Mutating an antibody Fv against a DUF982 protein

The target was a DUF982 domain-containing protein from Falsirhodobacter.

Target sequence: MSAWIKPIVFDHGPAGTAVSYESTDDALAALNGDWPTRSGRDYLSAKSMCEAAVKGRECHSRARDAFLFAAEEVGLFPRF

Starting Fv, with its heavy (H:) and light (L:) chains each numbered sequentially: VH: EVQLVESGGGLVQPGGSLRLSCAASGFTFSSYPMTWVRQAPGKGLEWVSVINNNGQTFYADSVKGRFTISRHNSKNTLFLQMNSLRAEDTAVYYCARVESYMRMGVWGQGTTVTVSS VL: DIQMTQSPSSLSASVGDRVTITCRASQSIYDRLNWYQQKPGKAPKLLIFAADDLDTGAPSRFSGSGSGTDFTLTISSLQPEDFATYYCQQTYDFTQLTFGQGTKLEIK

The two are predicted to dock like this:
Amino acid sequence: MSAWIKPIVFDHGPAGTAVSYESTDDALAALNGDWPTRSGRDYLSAKSMCEAAVKGRECHSRARDAFLFAAEEVGLFPRF
Amino acid sequence: EVQLVESGGGLVQPGGSLRLSCAASGFTFSSYPMTWVRQAPGKGLEWVSVINNNGQTFYADSVKGRFTISRHNSKNTLFLQMNSLRAEDTAVYYCARVESYMRMGVWGQGTTVTVSS
Amino acid sequence: DIQMTQSPSSLSASVGDRVTITCRASQSIYDRLNWYQQKPGKAPKLLIFAADDLDTGAPSRFSGSGSGTDFTLTISSLQPEDFATYYCQQTYDFTQLTFGQGTKLEIK
């Protein structure tokens, strides 16, 4: 499991609660779960990048950026 | 139809304060980040501030500490409180709705702020 | 902050010409780049988002391309109503949504 140095936090949990993403595995679980789209270009790129990073074929920081882009695509904006 | 209408611009002396409002209609206001962008006479666009739909705020360095962006979601209104105004703050101020891909897809017509002695 | 530099600062062209405007970022911004058109006395209007996606309100003669640091807005056949100033905007760092300085397009 490859932890990110800087977690990503969104307020999209039950009743608007904070959900923290601390690794590429966390991001991939979200993308495979109840994500708002299955066909967005940034969604598809994030799935591919996160899968590649978990397999050691891509760096985790690029996977993290791709996850942020997928969130931006669906109007989710992180805490900083 | 989606509409944004700015108000509250005017003439103010340096060091003064002014509060801009942006009234939104035709969409679920609370679902979108909102932003202010300004344009000095004869100059380009300058991003000023953004407020997320979760209330988190960011500011350009040129206004940080002097301007405060806020929103009142139940009244469909965006605000910009401008304090310690300077001559270089003279501009047309636009509000805009931020959409996916951080695009500014809907703009108001702007309100003019003049900071002059 | 990410600096956005547009070229040229201004240009003149004739109706029917192919026009190219460029925008360069001081660091890689991937495809996080939008283009806006502004006519005198009017609010800006979105043309292109995510480097190459045409907004539904924009004419099909407009196209965008590029990724990383170098981006291009192209007008395939210039029309009289395309007289305007064009701005690029980076959205990679959404805590500082900086614009380019603008390119003024004049029609001969």
């Amino acid at each position: 499991m490859s932890a990110w140095i800087k977690p990503i936090v969104f307020d999209h949990g039950p009743a608007g609660t904070a959900v923290s993403y601390e690794s590429t595995d966390d991001a991939l679980a979200a993308l495979n779960g109840d994500w708002p789209t299955r066909s967005g270009r940034d969604y598809l790129s994030a799935k591919s990048m996160c899968e590649a990073a978990v397999k050691g074929r891509e760096c985790h920081s690029r996977a993290r950026d791709a996850f942020l882009f997928a969130a931006e695509e669906v109007g989710l904006f992180p805490r900083f | 139809e989606v509409q944004l209408v700015e108000s509250g611009g005017g003439l103010v002396q340096p060091g003064g304060s002014l509060r801009l409002s942006c009234a939104a209609s035709g969409f679920t206001f609370s679902s979108y980040p909102m932003t202010w962008v300004r344009q000095a006479p004869g100059k380009g666009l300058e991003w000023v501030s953004v407020i997320n739909n979760n209330g988190q705020t960011f500011y350009a360095d040129s206004v940080k500490g002097r301007f405060t962006i806020s929103r009142h979601n139940s009244k469909n209104t965006l605000f910009l409180q401008m304090n310690s105004l300077r001559a270089e703050d003279t501009a047309v101020y636009y509000c805009a709705r931020v959409e996916s891909y951080m695009r500014m897809g809907v703009w108001g017509q702007g309100t003019t702020v003049t900071v002059s002695s | 902050d990410i600096q956005m530099t547009q070229s040229p600062s201004s240009l003149s062209a004739s109706v029917g010409d192919r026009v190219t405007i460029t925008c360069r970022a001081s660091q890689s911004i991937y495809d996080r780049l939008n283009w806006y058109q502004q006519k005198p006395g009017k609010a800006p209007k979105l043309l292109i988002f995510a480097a190459d996606d045409l907004d539904t309100g924009a004419p099909s003669r407009f196209s965008g391309s590029g990724s990383g640091t170098d981006f291009t807005l192209t007008i395939s056949s210039l029309q009289p109503e395309d007289f305007a100033t064009y701005y690029c905007q980076q959205t990679y760092d959404f805590t500082q949504l900086t614009f380019g300085q603008g390119t003024k397009l004049e029609i001969k």

All structures and binding effects described here were computed, and none was measured.

1. H:Y101D+L:Y30N likely made the Fv a looser binder than the starting sequence, which remained the parent. H:Tyr101 had packed against target Asp42 and Glu73 and hydrogen-bonded to the latter, while L:Tyr30 had rested on target Phe69. The mutant could not be placed reliably, but an aspartate facing those acidic residues may have been repelled.

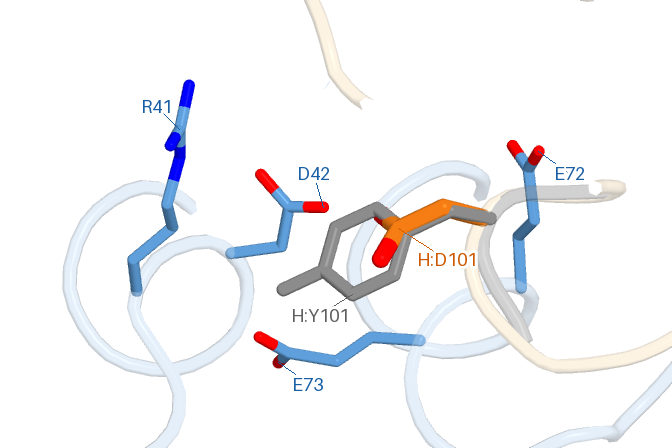
H:Y101D overlaid on the parent pose, with the old side chain gray, the new one orange and target Arg41, Asp42, Glu72 and Glu73 blue. Only one of the repeated predictions is pictured each time, with dashes for its possible hydrogen bonds; the description keeps to bonds found in a majority of the models.

2. Following H:Q56I+L:Y30P+L:F94K, the complex was predicted to be less stable. H:Gln56 had lain against target Arg79, L:Tyr30 against Phe69, and L:Phe94 against Pro78 and Phe80. No dependable pose emerged, though stripping aromatic rings from these hydrophobic contacts plausibly hurt.

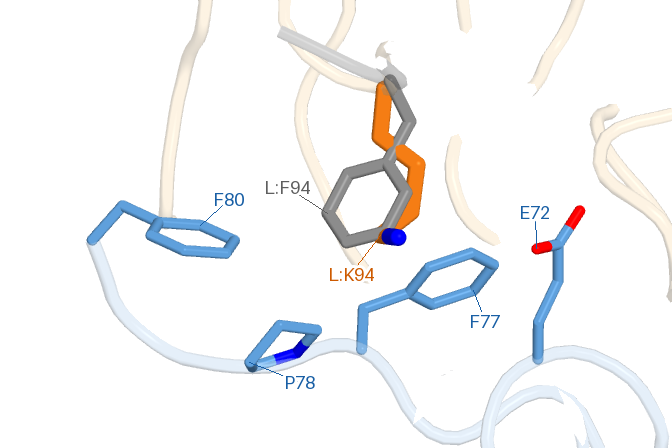
L:F94K with target Glu72, Phe77, Pro78 and Phe80.

3. For the L:T91D+L:F94Y mutant, predicted binding was weaker than that of the parent sequence. L:Thr91 had only grazed target Glu72, and L:Phe94 had nonpolar partners. The new geometry was uncertain, so either an acid near Glu72 or a hydroxyl in hydrophobic surroundings could have been responsible.

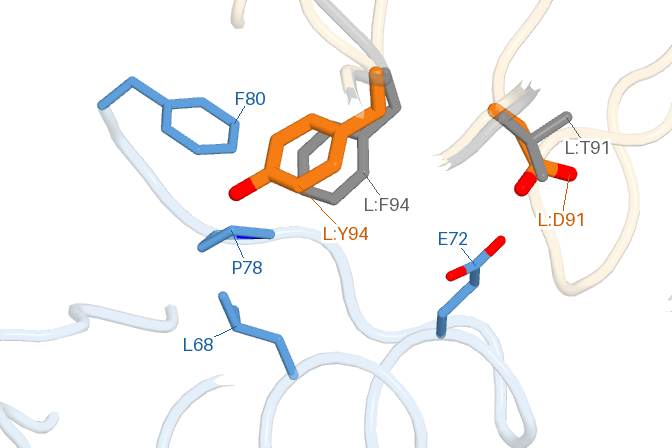
L:T91D+L:F94Y overlaid on the parent pose, with target Leu68, Glu72, Pro78 and Phe80.

4. H:N52D+L:Y30F left the modelled hold on the target looser. H:Asn52 had packed against target Phe77, and L:Tyr30 against Phe69. The mutations roughly preserved shape while adding a charge and removing a hydroxyl, but without a trustworthy pose, contacts could not explain the loss.

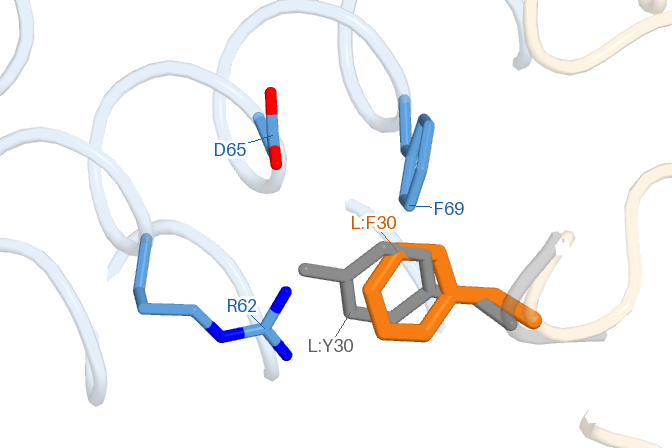
L:Y30F with target Arg62, Asp65 and Phe69.

5. H:F58Y+L:T95L rendered the Fv a more potent binder in the prediction, and this mutant became the parent sequence. Both positions packed against target Phe80 before and after. Leucine offers an aromatic ring more nonpolar surface than threonine does, which may have helped, but its effect could not be separated from the tyrosine's.

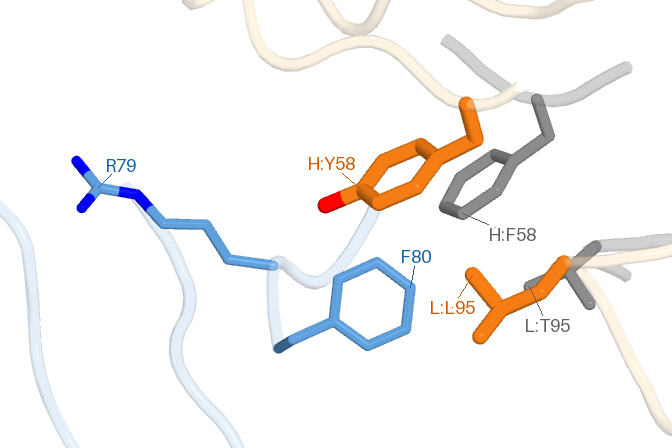
H:F58Y+L:T95L with target Arg79 and Phe80.

6. L:D31E+L:Y92N likely made the Fv a far looser binder. L:Asp31 had formed a salt bridge with target Arg41 while sitting near the like-charged Asp42. L:Tyr92 had hydrogen-bonded to target Asp65 and leaned on Phe69. The mutant's placement was unresolved, but asparagine was perhaps too small to replace the ring, and the longer glutamate may have upset the charge pairing.

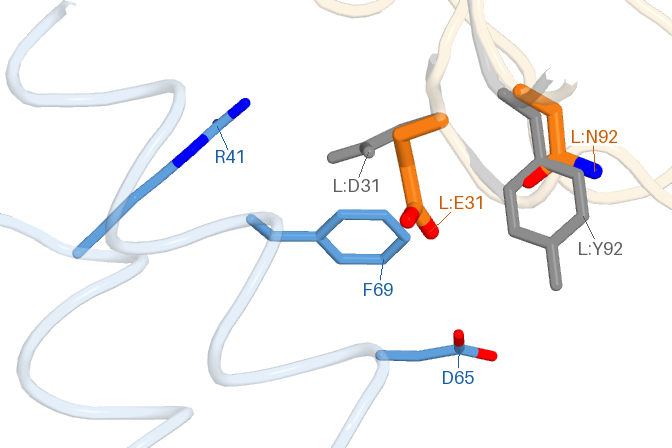
L:D31E+L:Y92N overlaid on the parent pose, with target Arg41, Asp65 and Phe69.

7. Following H:S100E+L:R32Q+L:Y92H, the computed complex was much less stable. L:Arg32 had formed salt bridges with target Asp42 and Glu72 and, like L:Tyr92, packed against Phe69. H:Ser100 had skimmed target Glu72, Glu73 and Gly75. No reliable structure resulted, but removing a positive charge and adding a negative one probably suited this acidic surface poorly.

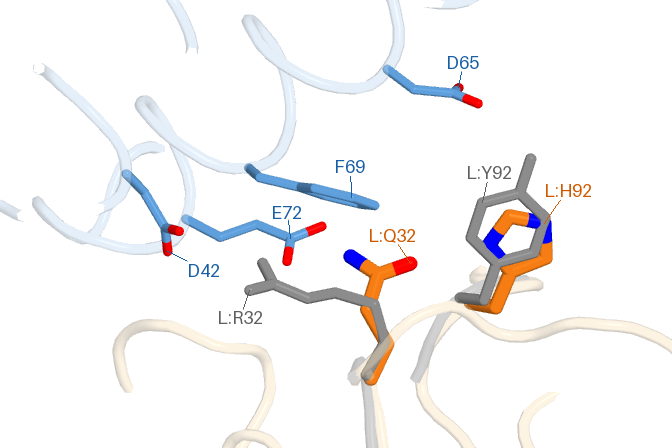
L:R32Q+L:Y92H overlaid on the parent pose, with target Asp42, Asp65, Phe69 and Glu72.

8. H:P33K left the predicted hold tighter and was carried into the parent sequence. The lysine kept proline's packing against target Phe77 and added a salt bridge to Glu72, a plausible source of the gain. The pose also shifted: H:Val50 met target Phe77, while H:Asn52 and H:Gln56 hydrogen-bonded to the target backbone at Gly75 and Phe77, respectively. In exchange, H:Asn54 lost its hydrogen bond to target Asp11, H:Gln56 left Arg79, and H:Tyr58 left Phe80.

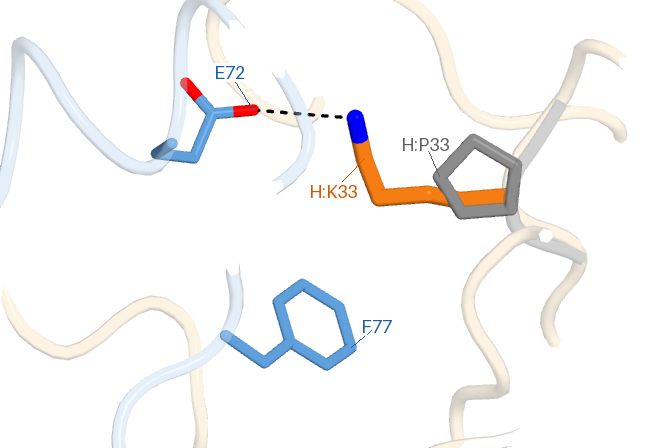
H:P33K with target Glu72 and Phe77, the earlier binder overlaid on the new pose.

9. For the H:I51V mutant, computed binding was on par with that of the parent sequence, which was retained. Both side chains merely brushed target Phe77, so trimming a methyl group presumably changed little.

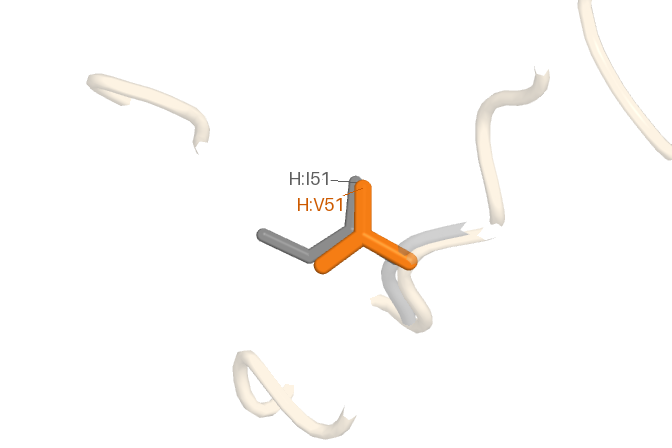
H:I51V, with no target residue near enough to be drawn.

10. H:K33H rendered the Fv a less potent binder in the model. Histidine packed against target Gly75 and Phe77 but gave up the salt bridge to Glu72. Elsewhere, H:Tyr58 and H:Met102 gained packing against target Phe80 and Phe77, and L:Tyr30 lost packing against Asp65. This single mutation suggested that a shorter, mostly neutral side chain could not replace lysine's reach and charge.

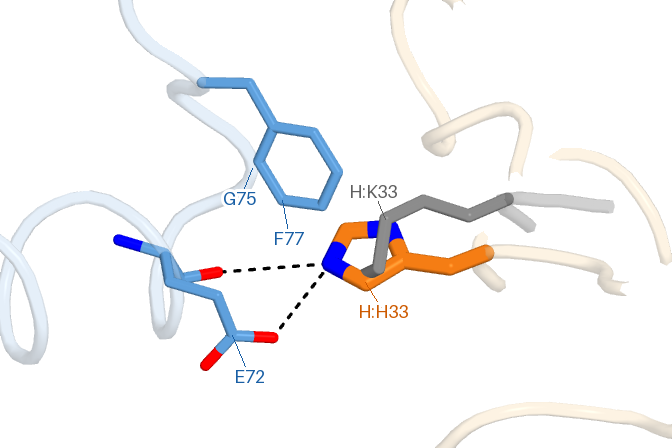
H:K33H with target Glu72, Gly75 and Phe77.

11. H:K33L+H:Y101F likely made the Fv a much looser binder. Leucine still touched target Phe77 but could not pair with Glu72, which L:Arg32 picked up. H:Tyr101 had packed against and hydrogen-bonded to target Arg41, whereas phenylalanine lay against Glu73. H:Asn52 and H:Gln56 also lost their bonds to the target backbone. Added hydrophobic packing apparently could not compensate for the missing polar contacts.

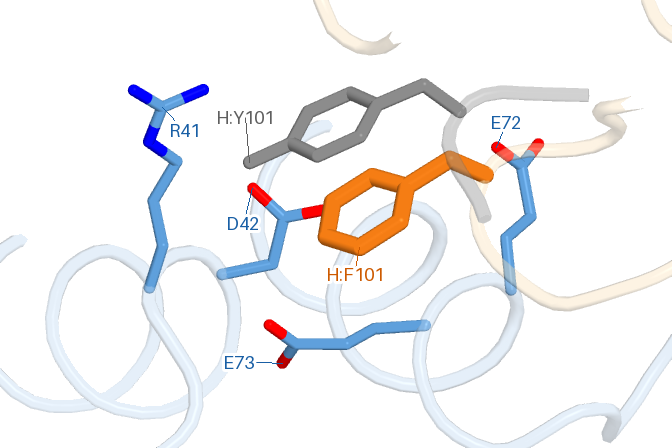
H:Y101F with target Arg41, Asp42, Glu72 and Glu73.

12. Following H:Y58W+L:D53N, the modelled complex was less stable. Tryptophan stayed against target Phe77 but lacked tyrosine's hydrogen bond to the Pro78 backbone. Neutralizing L:Asp53 reduced its salt bridge with target Arg41 to a glancing contact. Either loss could have mattered, as could H:Asn52 losing its bond to target Gly75.

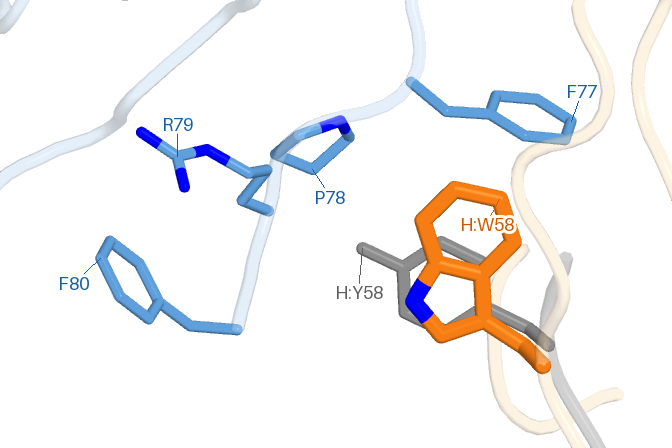
H:Y58W with target Phe77, Pro78, Arg79 and Phe80.

13. For the H:K33P+H:N53Q+H:Y101G mutant, binding was predicted to be weaker than the parent's. Proline kept target Phe77 but dropped the Glu72 salt bridge, and glycine traded tyrosine's contacts with target Arg41 for a backbone-to-backbone hydrogen bond with Glu72. H:Gln53 bonded to the backbone of target Gly75, where asparagine had made no lasting contact, but the losses seemed to outweigh this.

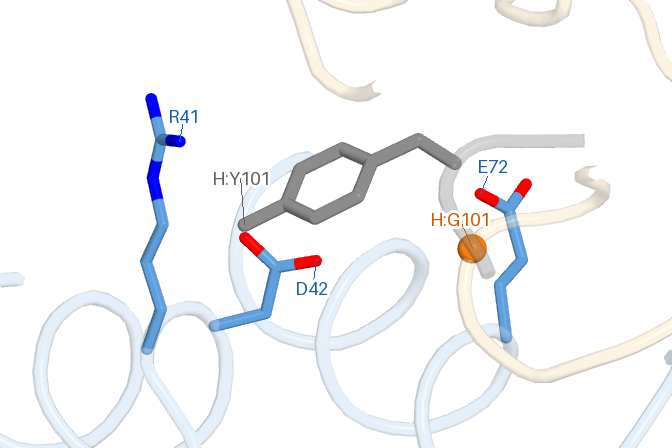
H:Y101G with target Arg41, Asp42 and Glu72.

14. L:Y30W+L:R32I left the expected hold far looser. L:Tyr30 had nestled against target Arg62, Asp65 and Phe69, hydrogen-bonding to Asp65, while L:Arg32 had paired with Asp42 and touched Phe69. The mutant had no well-defined pose. Isoleucine could not have kept the salt bridge, and tryptophan may have been too bulky.

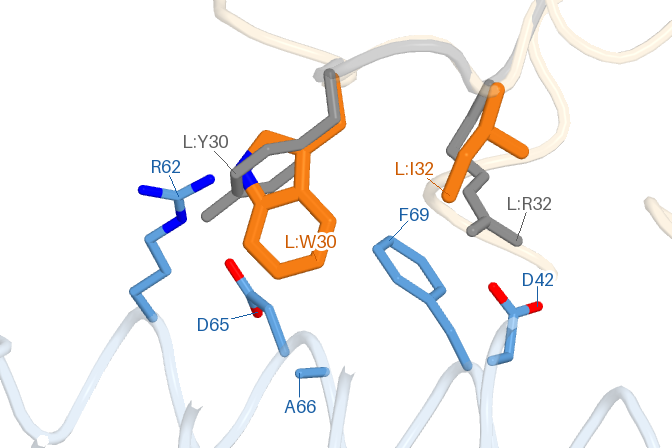
L:Y30W+L:R32I overlaid on the parent pose, with target Asp42, Arg62, Asp65, Ala66 and Phe69.

15. H:N52T+H:S100H+L:Y92F rendered the Fv neither more nor less potent in predicted binding, so the parent sequence stayed. H:Thr52 and L:Phe92 preserved their predecessors' packing but lost hydrogen bonds to target Gly75 and Asp65, and H:Tyr101 lost its bond to Arg41. New packing by H:His100 against target Glu73 and H:Met102 against Phe77 may have balanced those losses.

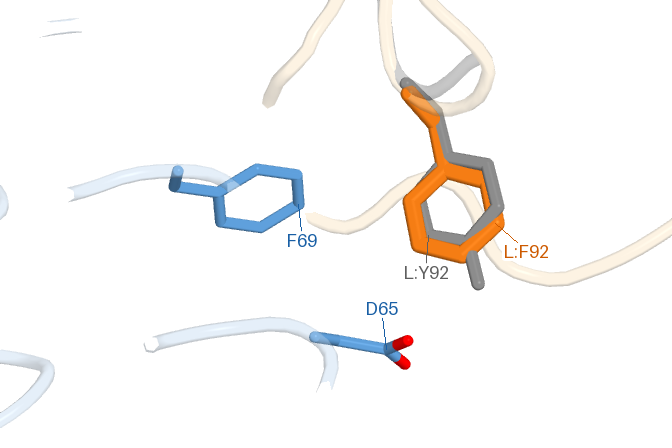
L:Y92F with target Asp65 and Phe69.

16. H:N53Q+H:G105D+L:D55E likely made the Fv a far tighter binder, and this mutant became the parent sequence. None of the replaced residues had touched the target consistently. Afterward, H:Gln53 only grazed target Gly75, and H:Asp105 and L:Glu55 still made no lasting contact. H:Tyr101 gained a hydrogen bond to target Asp42, hinting at an indirect effect on its loop, but the contacts did not explain so large a gain.

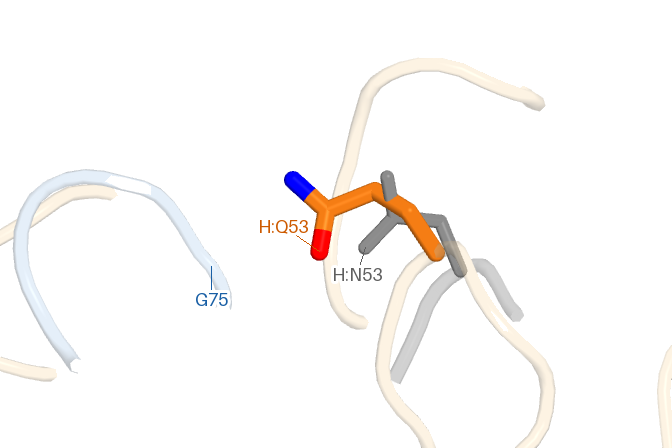
H:N53Q with target Gly75.

17. Following H:S100G+L:F94L, the complex was predicted to be far less stable. H:Ser100 had scarcely reached target Glu72, but L:Phe94 had sat among target Leu68, Phe69, Glu72, Phe77 and Pro78, where a helix meets a loop. The mutant's pose was uncertain. Leucine may have underfilled that site, and glycine may have made the heavy-chain loop too flexible.

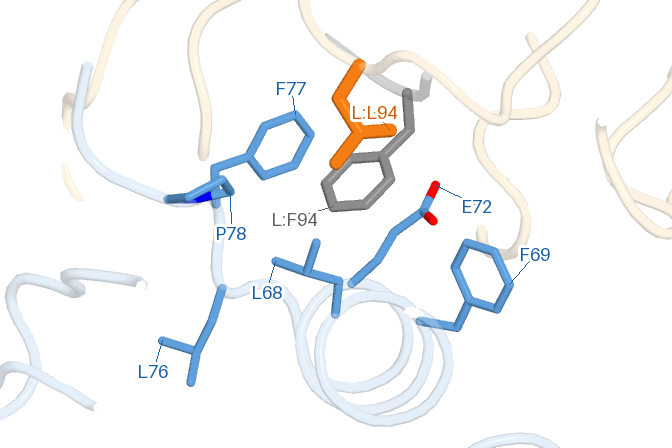
L:F94L with target Leu68, Phe69, Glu72, Leu76, Phe77 and Pro78.

18. For the H:Y58L+H:Y101S+L:Y30F mutant, modelled binding was weaker than the parent's. H:Leu58 kept target Phe77 but lost the bond to the Pro78 backbone. H:Ser101 retained only its backbone's bond to target Glu72, releasing Arg41 and Asp42, and L:Phe30 held target Arg62 but not Asp65 or Phe69. Each tyrosine had combined packing with hydrogen bonding, so any of these mutations could have contributed.

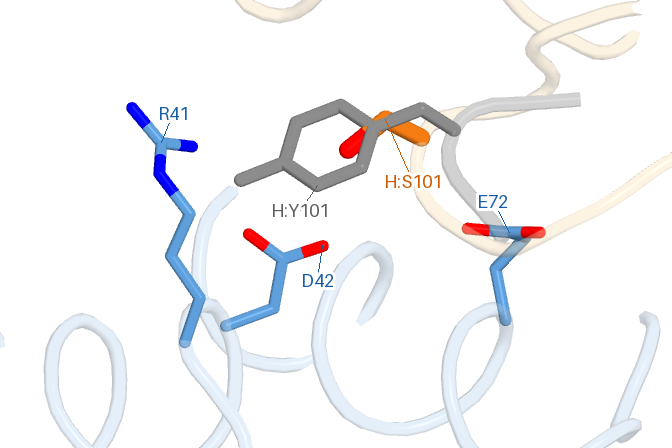
H:Y101S with target Arg41, Asp42 and Glu72.

The best design overall was mutant 16, which carried H:P33K+H:N53Q+H:F58Y+H:G105D+L:D55E+L:T95L. It was predicted to bind far better than the starting Fv, and its interface was modelled with confidence.

Final sequence: VH: EVQLVESGGGLVQPGGSLRLSCAASGFTFSSYKMTWVRQAPGKGLEWVSVINQNGQTYYADSVKGRFTISRHNSKNTLFLQMNSLRAEDTAVYYCARVESYMRMDVWGQGTTVTVSS VL: DIQMTQSPSSLSASVGDRVTITCRASQSIYDRLNWYQQKPGKAPKLLIFAADDLETGAPSRFSGSGSGTDFTLTISSLQPEDFATYYCQQTYDFLQLTFGQGTKLEIK

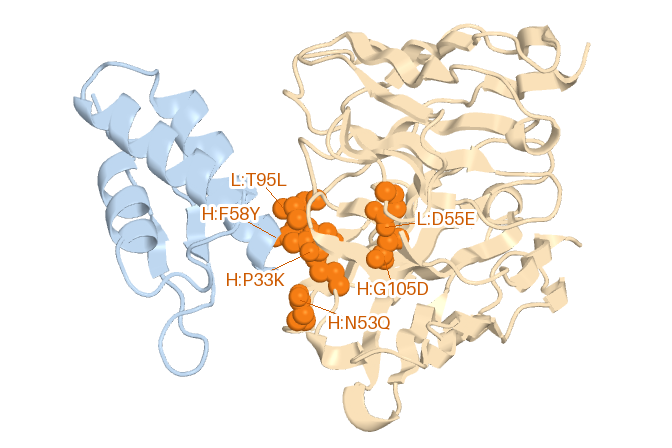
The whole final complex, with the target pale blue, the binder pale orange and side chains that differ from the start as orange spheres.

Against this target, the predictions favored a binder that surrounded Phe69 and Phe77 while matching the nearby charges. The clearest preference, isolated by single mutations, was for lysine at H:33, which packed against target Phe77 and reached Glu72. L:Arg32 paired with target Asp42, and L:Asp53 with Arg41. Along the target's loop, H:Asn52, H:Gln56 and H:Tyr58 bonded to the backbone, while H:Val50 and L:Leu95 supplied nonpolar packing.

The predictions also favored keeping phenylalanine at L:94 and tyrosine at H:101 and L:30, although these positions were only ever changed alongside others. At L:92, a tyrosine or phenylalanine ring seemed acceptable. H:Gln53, H:Asp105 and L:Glu55 were favored as a group despite making little direct contact. The changes to avoid were those that removed the positive charge at H:33 or L:32, placed acids directly against the target's acidic patch, or replaced the aromatic residues at H:101, L:30 and L:94, even with close relatives.